Engineer: The target is an MBL fold metallo-hydrolase, possibly just one domain of it, with this sequence: MKFKILNIDVQHYKPRNRTIGVIWLANDENIFIDSGLNQMTLRNTFDDIRELTPKEKKAIQEIIKDNLQIIEF

The starting design is a 92-residue minibinder: NNRAAIASYMLNKVINIGQEVLEEVKGMSEKEKKEELEEAISDAVPIAYPFLTPKQKEIFVKKVKEAKEKAKNAEEYEKVLKIVIEVLKEFA

A model of the two together, with the target as the first chain:
Amino acid sequence: MKFKILNIDVQHYKPRNRTIGVIWLANDENIFIDSGLNQMTLRNTFDDIRELTPKEKKAIQEIIKDNLQIIEF
Amino acid sequence: NNRAAIASYMLNKVINIGQEVLEEVKGMSEKEKKEELEEAISDAVPIAYPFLTPKQKEIFVKKVKEAKEKAKNAEEYEKVLKIVIEVLKEFA
Repeated sequence: MKFKILNIDVQHYKPRNRTIGVIWLANDENIFIDSGLNQMTLRNTFDDIRELTPKEKKAIQEIIKDNLQIIEF
Repeated sequence: NNRAAIASYMLNKVINIGQEVLEEVKGMSEKEKKEELEEAISDAVPIAYPFLTPKQKEIFVKKVKEAKEKAKNAEEYEKVLKIVIEVLKEFA
């Protein structure tokens, strides 16, 4: 399914070689990403959490590729 | 899912973990304490960062960077973690 993205706040933290962030969606949902935990999870409006499907993960990975900021501090 | 509420929840989670680490390191050797504090700081920074507003990010980067530049021993790394916690408490 297509996600309705409002805002992307995902960074690559170089000191830990780790990509962490949040993608804010319509309907008060969000996707949390942490490469160190191999985690891409959807939190719905009721605070239920599920892992993204493989198809959804591929779509999100493409979006992250174009929107990734690197931080070092 | 209110953005501010989610952000506050996540910042408080980072704060609580940081406070637990500060307590845990009290019984450690100088070397172990430094390593645990460095690890805790390096985990707290990237987890908290996406939940900050742009203005909060600017303040966080400045204060953490200044503190880290001065840190060499366990006591100074302890001060860095305390600064991380204090700054995040202001935002949470």

How does it sit?

Analyst: Every structure and outcome here is computed, not measured. The binder lies against the target's strands. On binder helix 1, Arg3 and Ile6 rest on target Trp24. On helix 2, Ser42 meets target Arg16, Asp43 forms salt bridges with Arg16 and Arg18, and Val45, Pro46, Tyr49, Pro50 and Phe51 cover a surface that includes Tyr13, Ile20, Val22 and Phe32. On helix 3, Lys57 pairs with target Asp9, while Phe60, Val61 and Val64 gather around target Phe73 and Lys68 hydrogen-bonds to its backbone.

Engineer: How does V61L, on helix 3, change affinity for the target?

Analyst: It is predicted to lower it. Valine sits against target Phe73, whereas leucine only grazes it. Binder Tyr49 and Phe60 also lose that ring and Val45 loses target Tyr13, although Lys68 now leans on Phe73 and Tyr49 on Tyr13. The longer side chain seems to disturb a close-fitting cluster. The starting design remains the baseline.

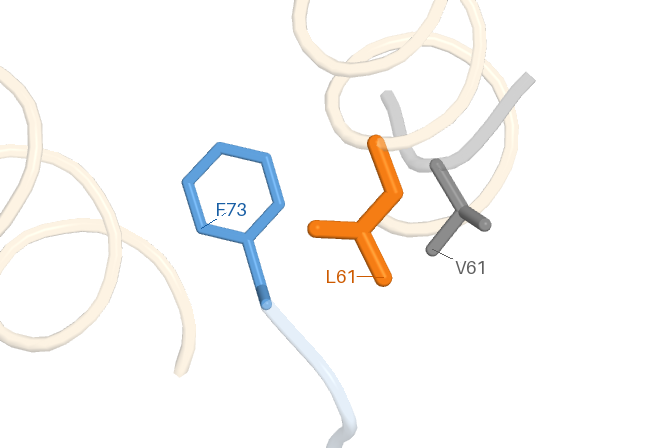
V61L beside target Phe73, with the old side chain in gray, the new one in orange and target residues in blue. Only one of the repeated predictions is pictured each time, with dashes for its possible hydrogen bonds; only those that persist from model to model count as bonds in the text.

Engineer: Is R3L, on helix 1, harmful or helpful?

Analyst: Very harmful, going by the prediction. Arginine lies against target Trp24, and with leucine the binder has no reliable placement. Arginine offers an aromatic ring both a long aliphatic stem and a flat, charged tip, which a shorter hydrocarbon may be unable to replace.

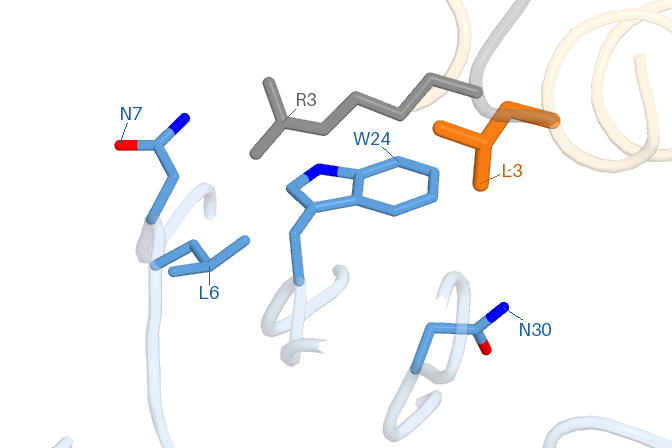
R3L with target Leu6, Asn7, Trp24 and Asn30.

Engineer: Evaluate K57M, on helix 3: better binder, worse binder, or equivalent?

Analyst: A far worse binder, as modelled. Lysine forms a salt bridge with target Asp9. Methionine has similar reach but no charge, and the mutant finds no convincing binding position, which suggests that the charge matters.

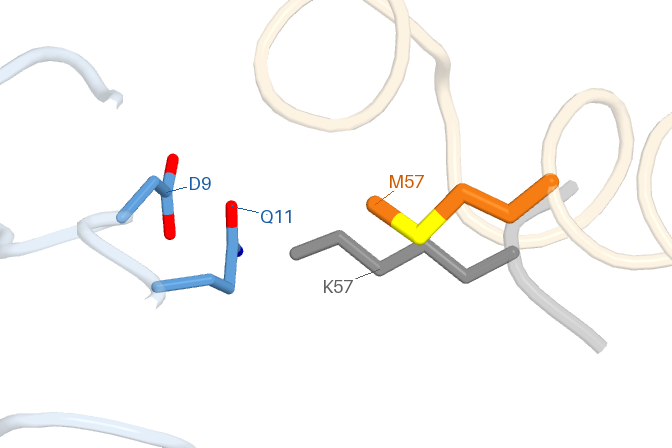
K57M with target Asp9 and Gln11.

Engineer: If R3I went into the binder, would the complex be more or less stable?

Analyst: Much less stable, by prediction. Isoleucine still touches target Trp24, but binder Phe51 loses that ring and Pro50 loses target Asp9. Since both branched hydrocarbons fare badly here, I infer that arginine's length or polar tip contributes something beyond simple contact with the tryptophan.

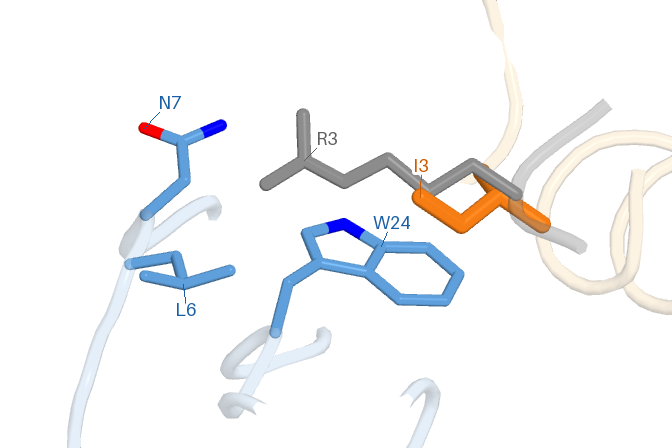
R3I with target Leu6, Asn7 and Trp24.

Engineer: What does N1L, in the loop at the binder's tip, do to affinity?

Analyst: It probably leaves predicted affinity about unchanged. Asparagine has no lasting contact, while leucine reaches target Asp47, an indifferent partner for a hydrocarbon. Meanwhile binder Pro50 loses target Asp9 and Phe51 loses Trp24. The gain and losses may cancel, and Asn1 stays.

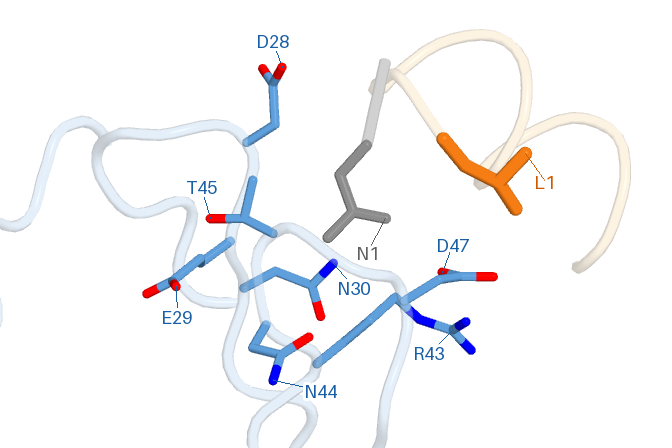
N1L with target Asp28, Glu29, Asn30, Arg43 and Asp47.

Engineer: Does E39L, on helix 2, help or harm?

Analyst: It helps, according to the prediction. Glutamate and leucine both merely brush target Arg16, so the contacts do not explain the gain. Leucine favors helices and might steady this one, but that is conjecture. This mutant becomes the baseline.

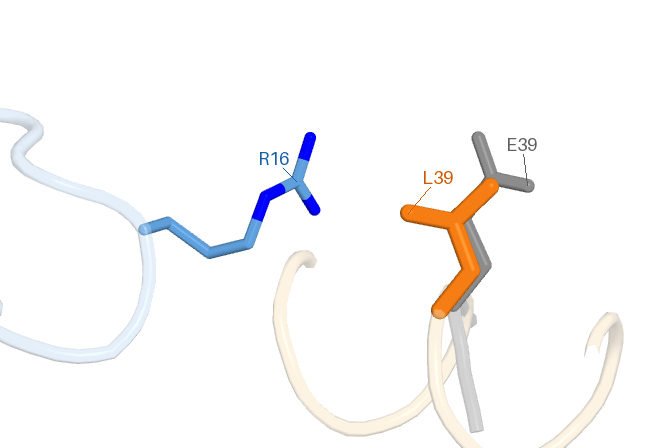
E39L beside target Arg16.

Engineer: With Leu39 in place, is P46A a better, worse or equivalent binder?

Analyst: A far worse one, computationally. This helix 2 proline nestles against target Tyr13 and Ile20. Alanine keeps only Tyr13, and binder Phe60 also loses target Phe73. The proline ring apparently fills a nonpolar space that a methyl group cannot, and it may shape the helix too.

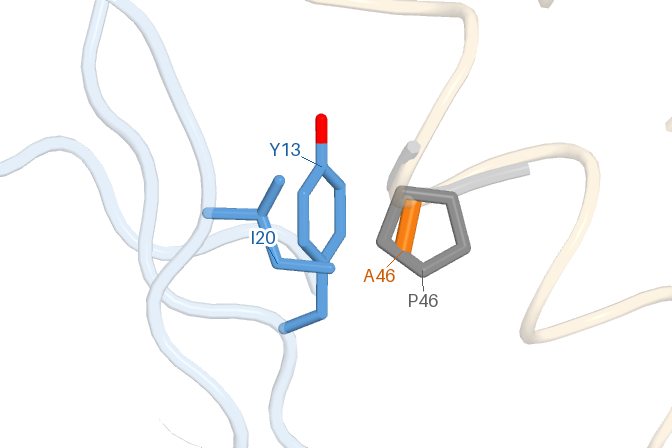
P46A with target Tyr13 and Ile20.

Engineer: Would Y49R, further along helix 2, make the complex more or less stable?

Analyst: Far less stable, in the model. Tyrosine spreads across target Gln11, Ile71 and Phe73, while arginine holds no steady contact and the binder shifts. Binder Tyr9, Met10 and Lys13 pick up target Phe32, Val22 and Asp34 respectively, but Asn2, Ser42 and Val45 lose Asp28, Arg16 and Tyr13. A flexible, charged chain seems a poor replacement for a broad ring on this largely nonpolar patch.

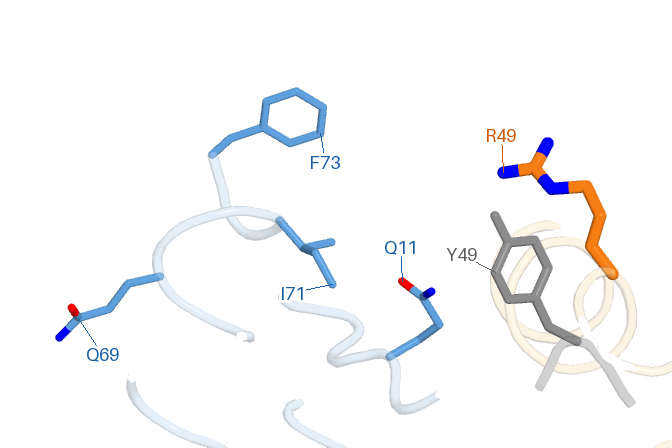
Y49R with target Gln11, Gln69, Ile71 and Phe73.

Engineer: How does K57G affect affinity?

Analyst: It is expected to lower it sharply. Glycine removes the salt bridge to target Asp9, and the binder's position becomes uncertain. Glycine can also loosen a helix, but methionine suits helices and fares badly too, so the lost charge is the likelier shared cause.

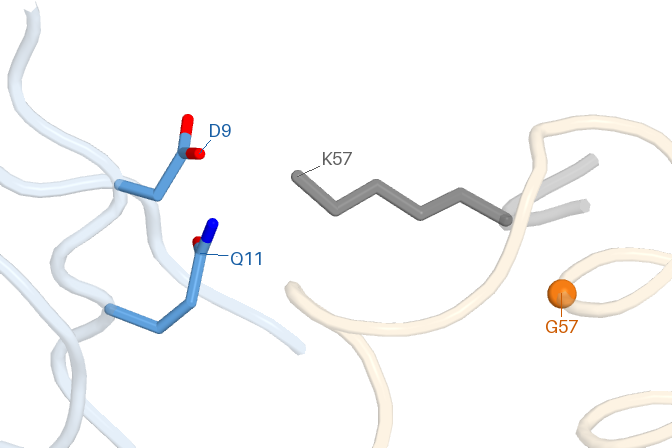
K57G with target Asp9 and Gln11.

Engineer: Is M10E, on helix 1, harmful or helpful?

Analyst: Neither, the prediction suggests. Methionine rests on target Phe32, whereas glutamate forms a salt bridge with target Arg43. Binder Asn2 also loses its hydrogen bond to the backbone of target Asp28. It looks like an even trade, and the baseline keeps Met10.

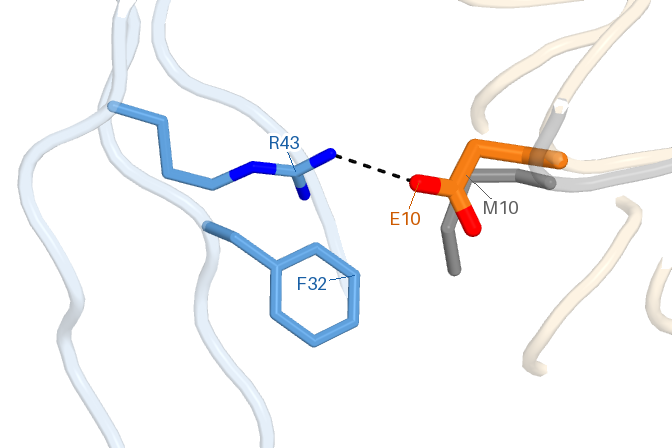
M10E with target Phe32 and Arg43.

Engineer: Evaluate F51W, on helix 2: better, worse or equivalent?

Analyst: It is predicted to bind far worse. Phenylalanine fits among target Val22, Trp24 and Phe32. Tryptophan keeps Val22 and Phe32 but loses Trp24, and neighboring binder Pro50 gives up target Asp9 and gains Ile20. The larger ring probably fits this hydrophobic site badly and nudges the helix.

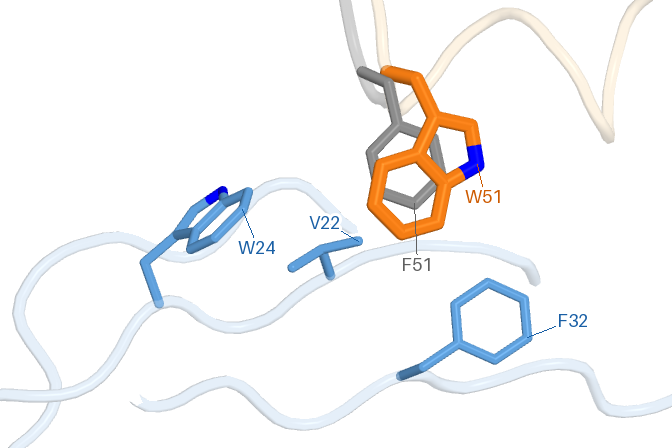
F51W with target Val22, Trp24 and Phe32.

Engineer: With P50N next door, would the complex be more or less stable?

Analyst: The computed complex is much less stable. Proline lies against target Asp9 and Gly21, and with asparagine no trustworthy arrangement emerges. Glycine has no side chain, so a compact ring can come close to the strand there. A polar amide may be costly to bury in that spot, or may change the local backbone shape.

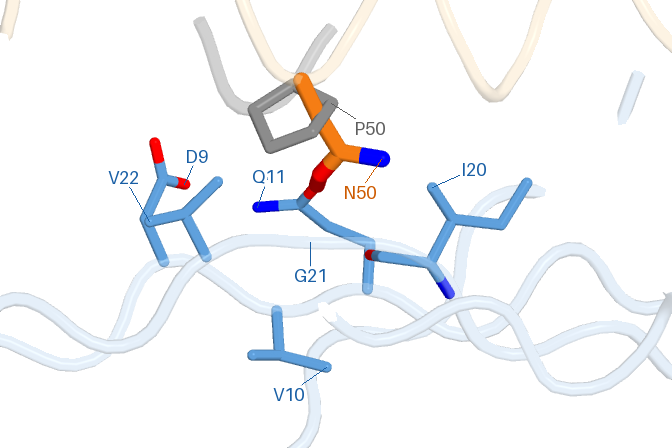
P50N with target Asp9, Gln11, Ile20, Gly21 and Val22.

Engineer: What happens to affinity with D43W, also on helix 2?

Analyst: Predicted affinity falls steeply. Aspartate forms salt bridges with target Arg16 and Arg18, and the tryptophan mutant has no well-defined binding mode. An indole can stack against arginine but cannot balance its charge. Added bulk may also contribute, and this substitution does not separate the two effects.

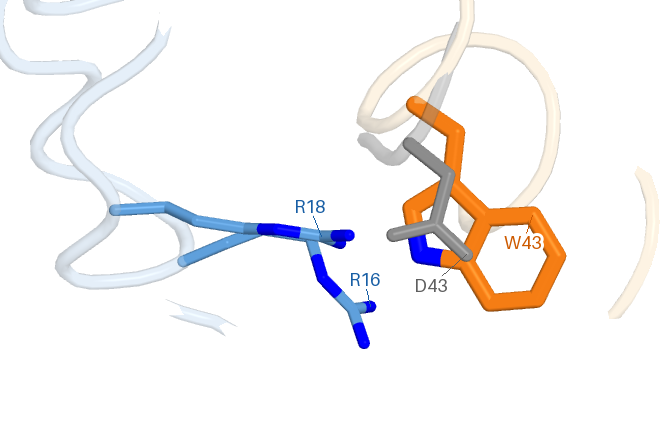
D43W with target Arg16 and Arg18.

Engineer: Is N2Y, at the start of helix 1, helpful or harmful?

Analyst: Helpful, as predicted. Asparagine touches target Asp28 and hydrogen-bonds to its backbone. Tyrosine keeps those interactions, extends onto target Trp24 and Glu29, and adds a hydrogen bond to Asn30. A ring with a polar tip seems to suit this mixed aromatic and polar edge. The baseline now carries N2Y/E39L.

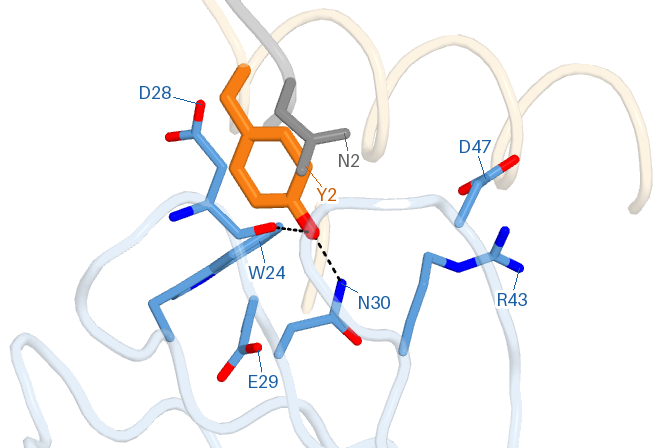
N2Y with target Trp24, Asp28, Glu29 and Asn30.

Engineer: Does I47Y, on helix 2, give a better, worse or equivalent binder?

Analyst: An equivalent one, as modelled. Isoleucine only skims target Arg18 and Ile20. Tyrosine hydrogen-bonds to target Arg18 and Asp34 and lies against Ile20 and Phe32, while binder Pro50 loses target Asp9. That loss, or the cost of stripping water from polar groups, may offset the new contacts. Ile47 stays.

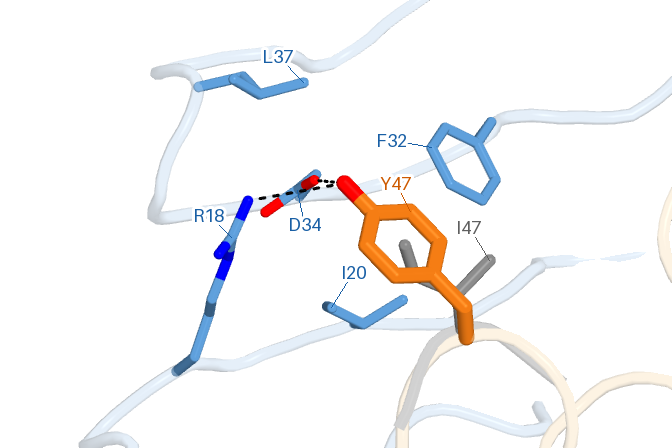
I47Y with target Arg18, Ile20, Phe32 and Asp34.

Engineer: If P46A went into the baseline that now has Tyr2, would the complex be more or less stable?

Analyst: Less stable, by prediction, though the drop is smaller than before. Alanine again keeps target Tyr13 and loses Ile20. This time binder Pro50 picks up Ile20 and Leu39 settles against target Arg16, which may partly compensate. Proline is favored in both backgrounds.

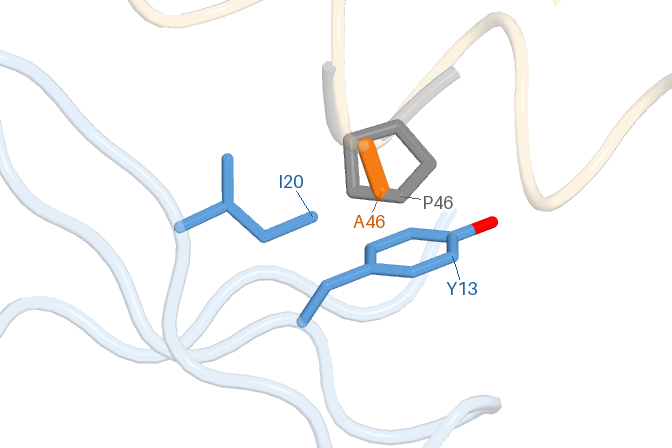
P46A with target Tyr13 and Ile20.

Engineer: How does F51V change affinity?

Analyst: It is predicted to lower it. Where phenylalanine meets target Val22, Trp24 and Phe32, valine hardly reaches even Val22. Binder Pro50 again trades target Asp9 for Ile20, and Arg3 loses a hydrogen bond to target Asn7. Valine appears too small for a site where tryptophan appears too large.

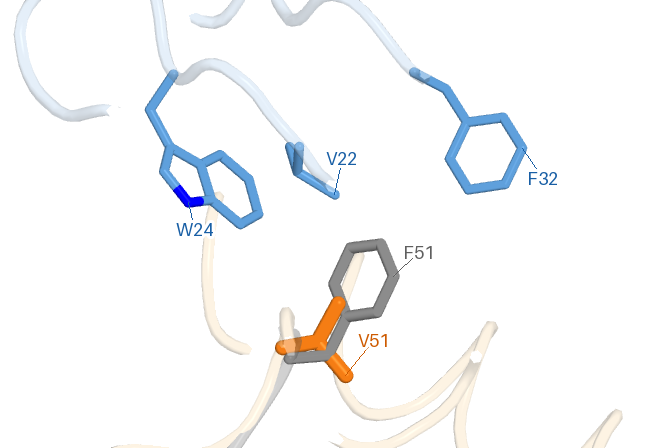
F51V with target Val22, Trp24 and Phe32.

Engineer: Which design comes out best overall?

Analyst: The N2Y/E39L mutant, which has a confidently modelled interface and is predicted to bind far better than the starting design. Its sequence is: NYRAAIASYMLNKVINIGQEVLEEVKGMSEKEKKEELELAISDAVPIAYPFLTPKQKEIFVKKVKEAKEKAKNAEEYEKVLKIVIEVLKEFA

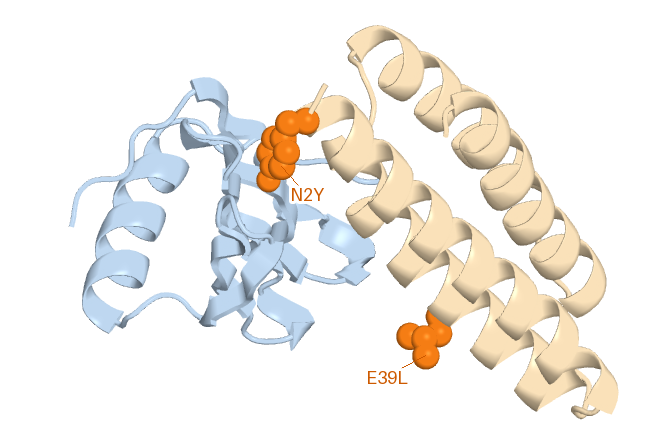
The whole final complex, with the target in pale blue, the binder in pale orange and the side chains changed by N2Y/E39L as orange spheres.

Engineer: So what does this target want from a binder?

Analyst: The predictions favor a closely fitted, mostly nonpolar center on helix 2: binder Pro46 against target Tyr13 and Ile20, Tyr49 across Gln11, Ile71 and Phe73, Pro50 over Asp9 and Gly21, and Phe51 among Val22, Trp24 and Phe32. Around it they favor complementary charges, with binder Asp43 facing target Arg16 and Arg18, and Lys57 facing Asp9. Near target Trp24, they prefer large side chains with polar tips, namely binder Tyr2 and Arg3. Compact Val61 suits the cluster around target Phe73, and Leu39 is favored for reasons the contacts leave unclear.

They argue against removing either of those charges, replacing either proline with the residues tried, putting branched hydrocarbons at binder position 3 or arginine at 49, and resizing Phe51 or enlarging Val61. Binder positions 1, 10 and 47 tolerate the substitutions tried, but their new contacts come with losses elsewhere and bring no predicted gain.